# Side-chain changes in a nanobody designed against a DUF2294 family protein

The target was a DUF2294 family protein from an Actinomycetota bacterium: MPTDQVHLRGGELNAALASAVVGIYRTHLGRGPSSACTLHNDDVVTVVMREVMTNAERSLAISGSGPDVSNMRRLFQDTMETDFRVAVERLTDRKVVAFISGNSVNPDVAVETFILDAAL

The starting binder was a 120-residue nanobody: QVQLQESGGGLVQAGGSLRLSCAASGSVSSIIINGWYRQAPGKEREFVAGINKVGRTAYADSVKGRFTISRDNDTVYLQMNSLKPEDTAVYYCAAVVLDPDDDDDSEIYWGQGTQVTVSS

Predicted complex (target, then binder):
């Protein structure tokens, strides 16, 4: 039996990608964002998440160390990279050739961007 | 709960080396990130180095290439080489804990700190 991935498109693909990324956040960090949405165009997929700050990050923010919060988020995102790649590649039937994480503390937003080897 | 105990601080001449240790006890299997932070008098606490569950590391720019974080079982180390007077601070180990039974966010726990003084 071939391993059939049902290739989702449009809104269903966006929802599946967002759900997968949120689930990976919950697995690694104990909670997910309040909201997530996926945008894709050509070979670019971006999942935008809002209200992602953890208690650990909030504790550091109280100390007034903005760069420390960004480093903590980067470390968390590094723990999730392999899982993100596997999920995105499975759902898109593409290879991820670049992965870019971005964070804003105020507003509380995280972005996970994947560059694929071919257009969707 | 996690308890953290630092050791290895002291007085060292510039250019010298120190190795800090952080022993963890309690719910150590729930630790997903270990880190080192430091605070000099009159300054905010700042991130120094971190190591995540999968062994990936991150470093503050000011220590990159000179400091190495590592983990062996329940003990986390910070090897500090080529020390500068600017590295003088109290060093705190930290642990980010995620307890799947808690359903809640991650929490960060701190040690009591160990003094590092680098003389000219």

The site was largely helical. Target Leu29, Leu75 and Phe76 offered nonpolar surface to the binder's loops (CDR1 to CDR3), while target Leu60 met its framework. CDR2 faced the target's acidic Asp78 and Glu81, and CDR3 reached its Arg31, Thr54, Asn55 and Arg58.

All structures and binding effects here were computed rather than measured, and may be mistaken. Residues were numbered sequentially along each chain, without an antibody scheme. Each candidate was built from and compared with the reference, the best design up to that point.

## p.Asn52Phe

As a result of p.Asn52Phe, predicted affinity was lost. Asn52 in CDR2 had rested against target Thr79. The candidate could not be placed reliably on the target, so poor accommodation of the larger ring was only a possible explanation.

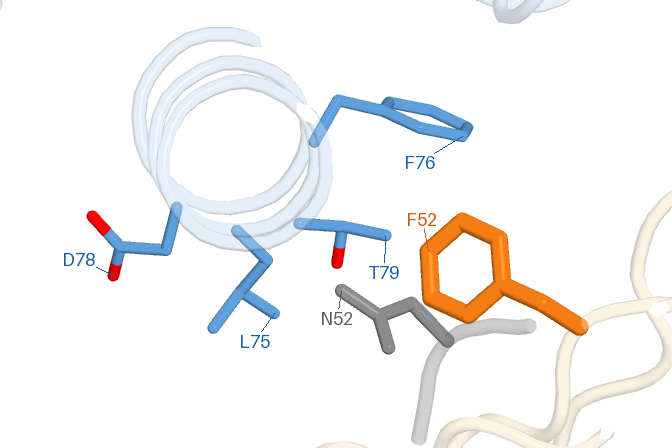
The p.Asn52Phe change, with the old side chain gray, the new one orange, and target Leu75, Phe76, Asp78 and Thr79 blue. Only one of the repeated predictions is pictured each time, with dashes for its possible hydrogen bonds; the text goes by what most predictions agree on, which may be fewer bonds.

## p.Asp105Leu

When p.Asp105Leu was introduced into the reference, predicted binding declined. Asp105 in CDR3 had formed salt bridges with target Arg31 and Arg58 and a hydrogen bond to the backbone of target Asn55. A leucine side chain could supply neither interaction, which probably mattered, although the new complex was uncertain.

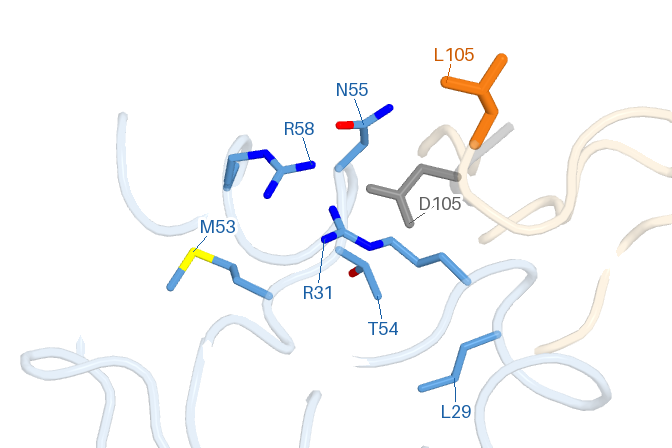
The p.Asp105Leu change, overlaid on the reference pose near target Arg31, Asn55 and Arg58.

## p.Ile32Pro + p.Ile33Val + p.Ser106Tyr

With p.Ile32Pro + p.Ile33Val + p.Ser106Tyr, the binder was predicted to bind less tightly. Both CDR1 isoleucines had touched target Phe76, while Ser106 in CDR3 had only grazed the surface. No dependable structure emerged, and the effects of a stiffer loop, a shorter side chain and an added ring could not be separated.

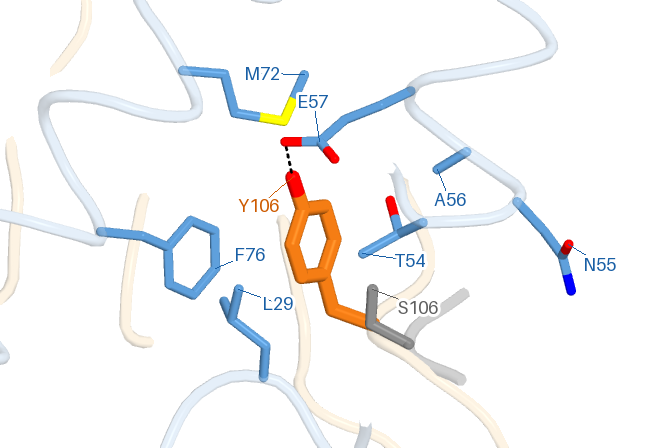
The p.Ser106Tyr change near target Leu29, Thr54, Ala56 and Phe76.

## p.Asn52Leu + p.Asp105Glu + p.Ile108Val

When p.Asn52Leu + p.Asp105Glu + p.Ile108Val was modeled, the complex was destabilized. The original residues had contacts that included target Thr79, Arg31 and Ala56, respectively. Keeping the charge at binder position 105 did not protect this combination, but its geometry was unresolved and no single change could be blamed.

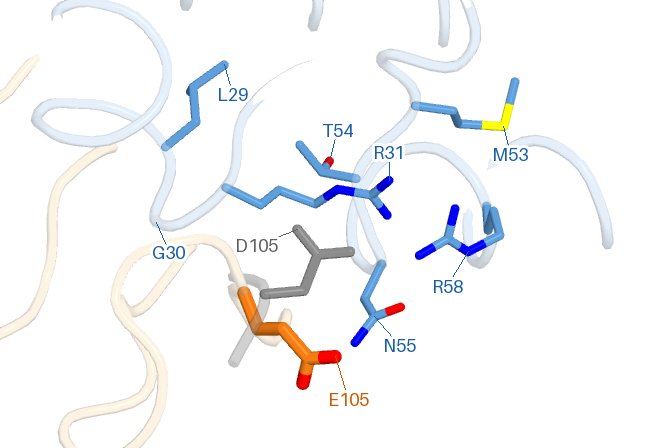
The p.Asp105Glu change, overlaid on the reference pose near target Arg31, Asn55 and Arg58.

## p.Asn52Asp

Relative to the reference, p.Asn52Asp was predicted to be detrimental to binding. Aspartate nearly matched asparagine in size, but lacked its hydrogen-bond donor and brought negative charge toward target Thr79 and the adjacent Asp78. Either difference might have mattered, though no trustworthy pose was available to confirm it.

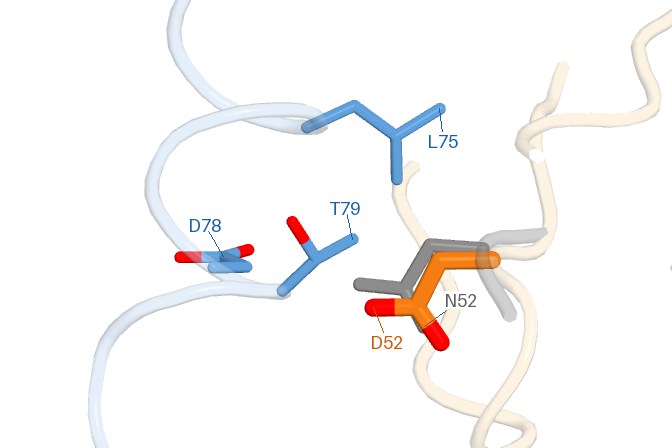
The p.Asn52Asp change, overlaid on the reference pose near target Leu75, Asp78 and Thr79.

## p.Arg56Tyr

As a result of p.Arg56Tyr, little predicted affinity was gained or lost. The CDR2 tyrosine still lay against target Asp78 but gave up the salt bridge to target Glu81. Elsewhere, framework contacts shifted and binder Ser106 gained a backbone hydrogen bond with target Ala56, perhaps compensating. The starting design remained the reference.

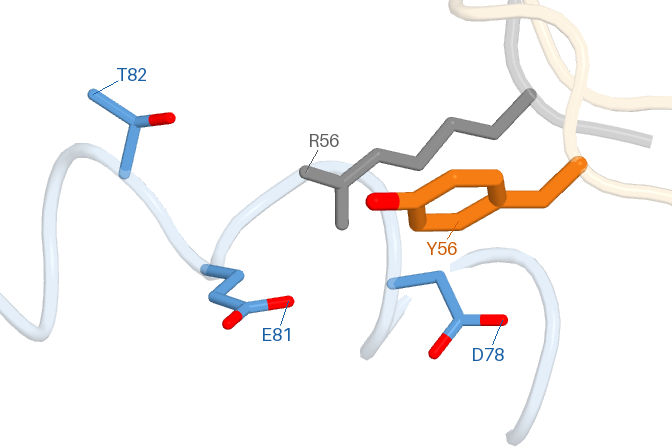
The p.Arg56Tyr change near target Asp78, Glu81 and Thr82.

## p.Ser106Thr

When p.Ser106Thr was introduced, predicted binding improved greatly. Whereas serine had made only glancing contact, threonine pressed against target Leu29 and hydrogen-bonded to target Thr54. Both its backbone and its side chain bonded to the backbone of target Ala56. Binder Asn52 also gained a hydrogen bond to target Thr79, while some framework contacts disappeared.

The added methyl group plausibly supplied nonpolar contact while helping to orient the hydroxyl. This candidate became the reference.

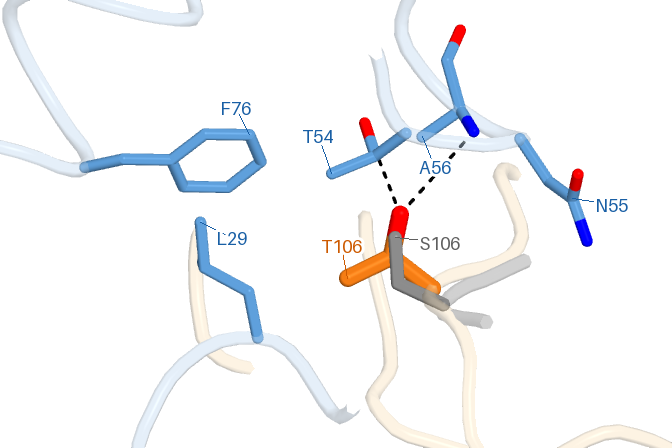
The p.Ser106Thr change near target Leu29, Thr54 and Ala56.

## p.Thr57Asn

With p.Thr57Asn, the modeled binder appeared to bind about as tightly. Both residues at this CDR2 position merely brushed target Leu75, so there was apparently little to gain or lose. The change was not kept.

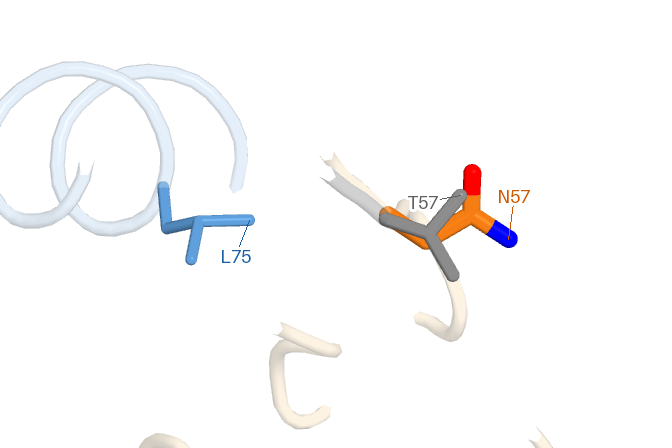
The p.Thr57Asn change near target Leu75.

## p.Arg56Phe + p.Thr57Leu + p.Ile108Phe

When p.Arg56Phe + p.Thr57Leu + p.Ile108Phe was modeled, the complex was strongly destabilized. In the reference, binder Arg56 had formed salt bridges with target Asp78 and Glu81, and binder Ile108 had fitted against target Ala56 and Leu60. Lost charge pairing and crowding were both possible, but the candidate had no reliable placement from which to judge.

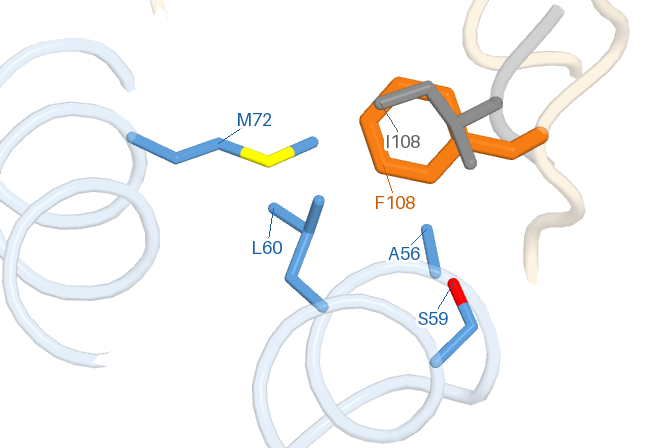
The p.Ile108Phe change near target Ala56, Ser59, Leu60 and Met72.

## p.Thr106Asp

The p.Thr106Asp change was expected to be detrimental to binding. Aspartate made hydrogen bonds with target Thr54, Asn55 and Ala56 but lost the contact with target Leu29. Those bonds probably could not offset the missing nonpolar contact and the cost of drawing a charge away from water.

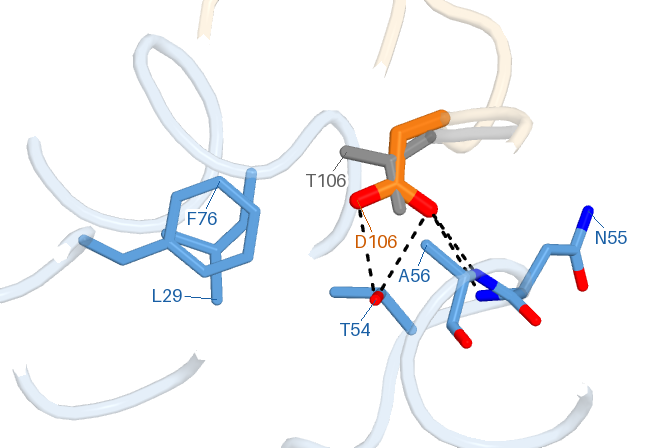
The p.Thr106Asp change near target Leu29, Thr54, Asn55 and Ala56.

## p.Lys53Ala + p.Asp105Thr + p.Glu107Ser

As a result of p.Lys53Ala + p.Asp105Thr + p.Glu107Ser, much predicted affinity was lost. Binder Ala53 scarcely reached target Thr79, which lysine had contacted, and binder Thr105 lacked the salt bridge to target Arg31 and the hydrogen bond to target Asn55. Binder position 107 made little contact either way.

The neighboring Thr106 also lost its side-chain hydrogen bonds, suggesting a wider disturbance of CDR3 that regained framework contacts did not offset.

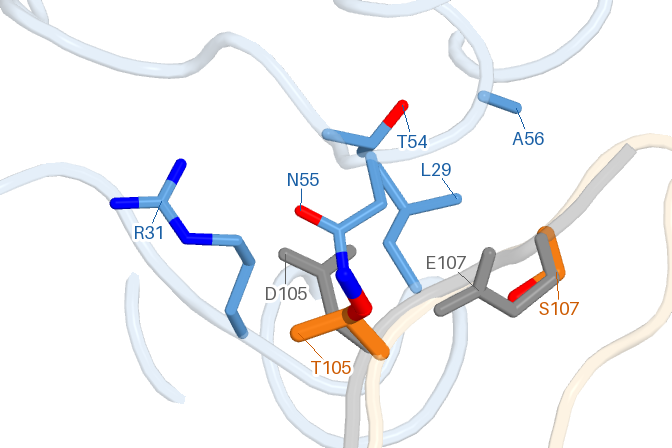
The p.Asp105Thr + p.Glu107Ser changes near target Arg31, Thr54, Asn55 and Ala56.

## p.Ala58Arg

When p.Ala58Arg was introduced into the reference, predicted binding improved. The CDR2 alanine had touched only target Leu75. Arginine kept that contact, lay along target Arg74 and formed a salt bridge with target Asp78. These gains apparently outweighed repulsion between the nearby arginines, and the change was carried forward.

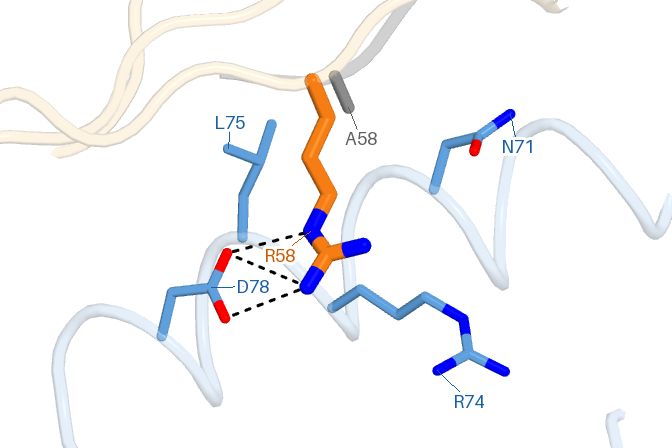
The p.Ala58Arg change near target Arg74, Leu75 and Asp78.

## p.Thr106Ser

With p.Thr106Ser, the binder was predicted to hold the target less tightly. Serine still hydrogen-bonded to target Thr54 and made a backbone bond with target Ala56, but the side-chain bond to Ala56 and the contact with target Leu29 were gone. Binder Glu107 gained a hydrogen bond to target Asn55. The reversal supported a role for threonine's methyl group, and Thr106 stayed.

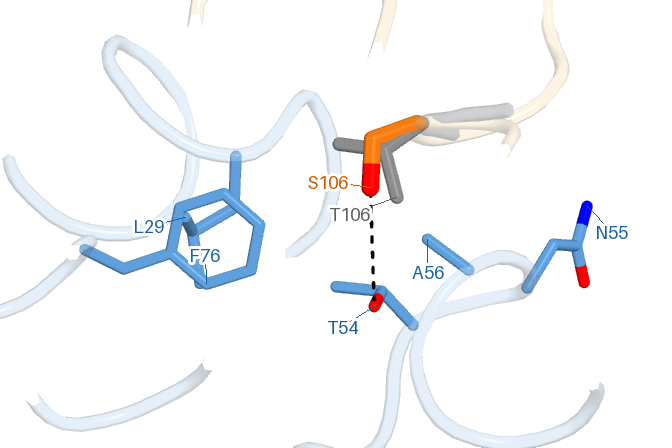
The p.Thr106Ser change near target Leu29, Thr54 and Ala56.

## p.Ile32Leu + p.Thr57Leu + p.Asp104Pro

When p.Ile32Leu + p.Thr57Leu + p.Asp104Pro was modeled, the complex was stabilized. Binder Leu32 preserved the contact with target Phe76, and binder Leu57 remained peripheral. Pro104 in CDR3 settled against target Gly30, which aspartate had hardly reached.

Binder Thr106 gained packing against target Thr54 and Phe76, and binder Glu107 bonded to target Asn55, while binder Val96 and Leu98 lost some contact. Proline may have steadied the loop, but its contribution was not isolated. All three changes entered the reference.

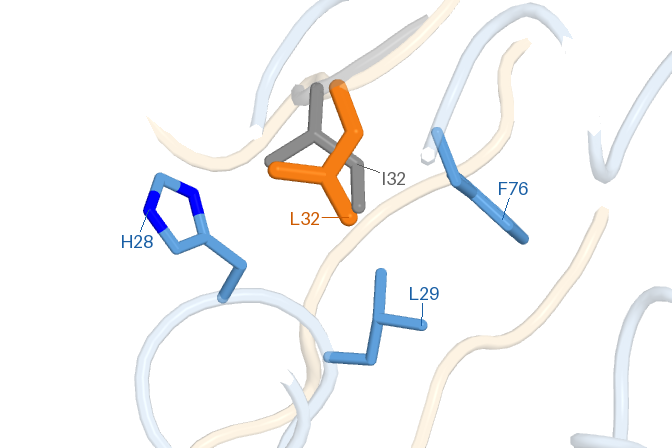
The p.Ile32Leu change near target His28, Leu29 and Phe76.

## p.Leu32Tyr + p.Ile33Gly + p.Glu107Phe

Together, p.Leu32Tyr + p.Ile33Gly + p.Glu107Phe were predicted to be highly detrimental to binding. The CDR1 pair had covered target Met72, Leu75 and Phe76. Glycine removed a side chain from that patch, tyrosine added bulk, and phenylalanine could not reproduce glutamate's hydrogen bond to target Asn55. Any of these might have contributed, and the resulting arrangement was uncertain.

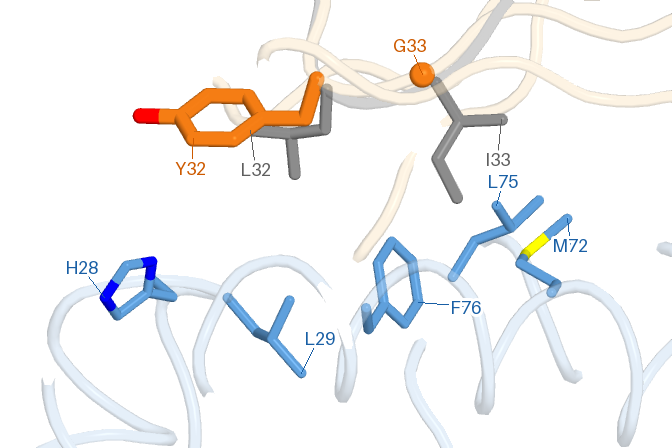
The p.Leu32Tyr + p.Ile33Gly changes, overlaid on the reference pose near target Met72, Leu75 and Phe76.

## p.Ile33Val

As a result of p.Ile33Val, predicted affinity was essentially unchanged. Valine still reached target Met72, Leu75 and Phe76, and binder Val96 regained contact with target Ala56. A smaller branched side chain seemed sufficient, but offered no clear advantage and was not adopted.

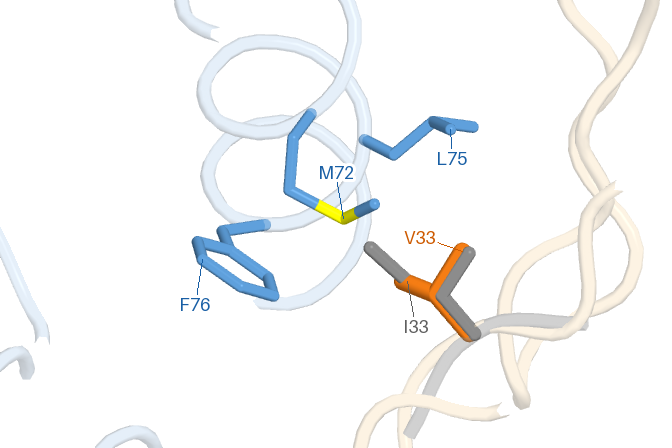
The p.Ile33Val change near target Met72, Leu75 and Phe76.

## The final design and the target's preferences

The best design carried p.Ile32Leu + p.Thr57Leu + p.Ala58Arg + p.Asp104Pro + p.Ser106Thr. It was predicted to bind far better than the starting nanobody, with a confidently modeled interface.

Its sequence was: QVQLQESGGGLVQAGGSLRLSCAASGSVSSILINGWYRQAPGKEREFVAGINKVGRLRYADSVKGRFTISRDNDTVYLQMNSLKPEDTAVYYCAAVVLDPDDDPDTEIYWGQGTQVTVSS

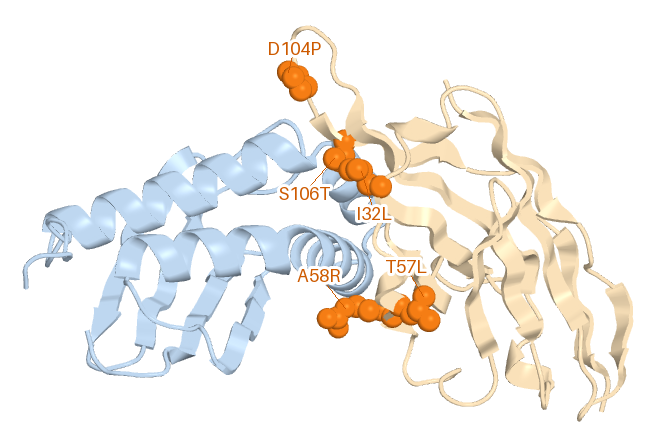
The whole final complex, with the target pale blue, the binder pale orange, and side chains that differ from the start as orange spheres.

In CDR3, the predictions most clearly favored threonine at position 106, which combined nonpolar contact at target Leu29 with hydrogen bonds to target Thr54 and Ala56. They also favored keeping binder Asp105 beside the target's arginines and Asn55. Binder Pro104 was supported only as part of a combination.

In CDR2, they favored the small, neutral Asn52 at target Thr79 and an arginine at binder position 58 reaching target Asp78. In CDR1, branched aliphatic residues at positions 32 and 33 suited the patch around target Phe76. Binder Tyr37, Ile108 and Trp110 covered target Leu60, although none was varied alone.

Binder positions 56 and 57 tolerated tyrosine and asparagine, respectively. The predictions argued against phenylalanine or aspartate at binder position 52, leucine at 105, and serine or aspartate at 106. They also disfavored every tested combination that introduced aromatic rings or replaced Asp105.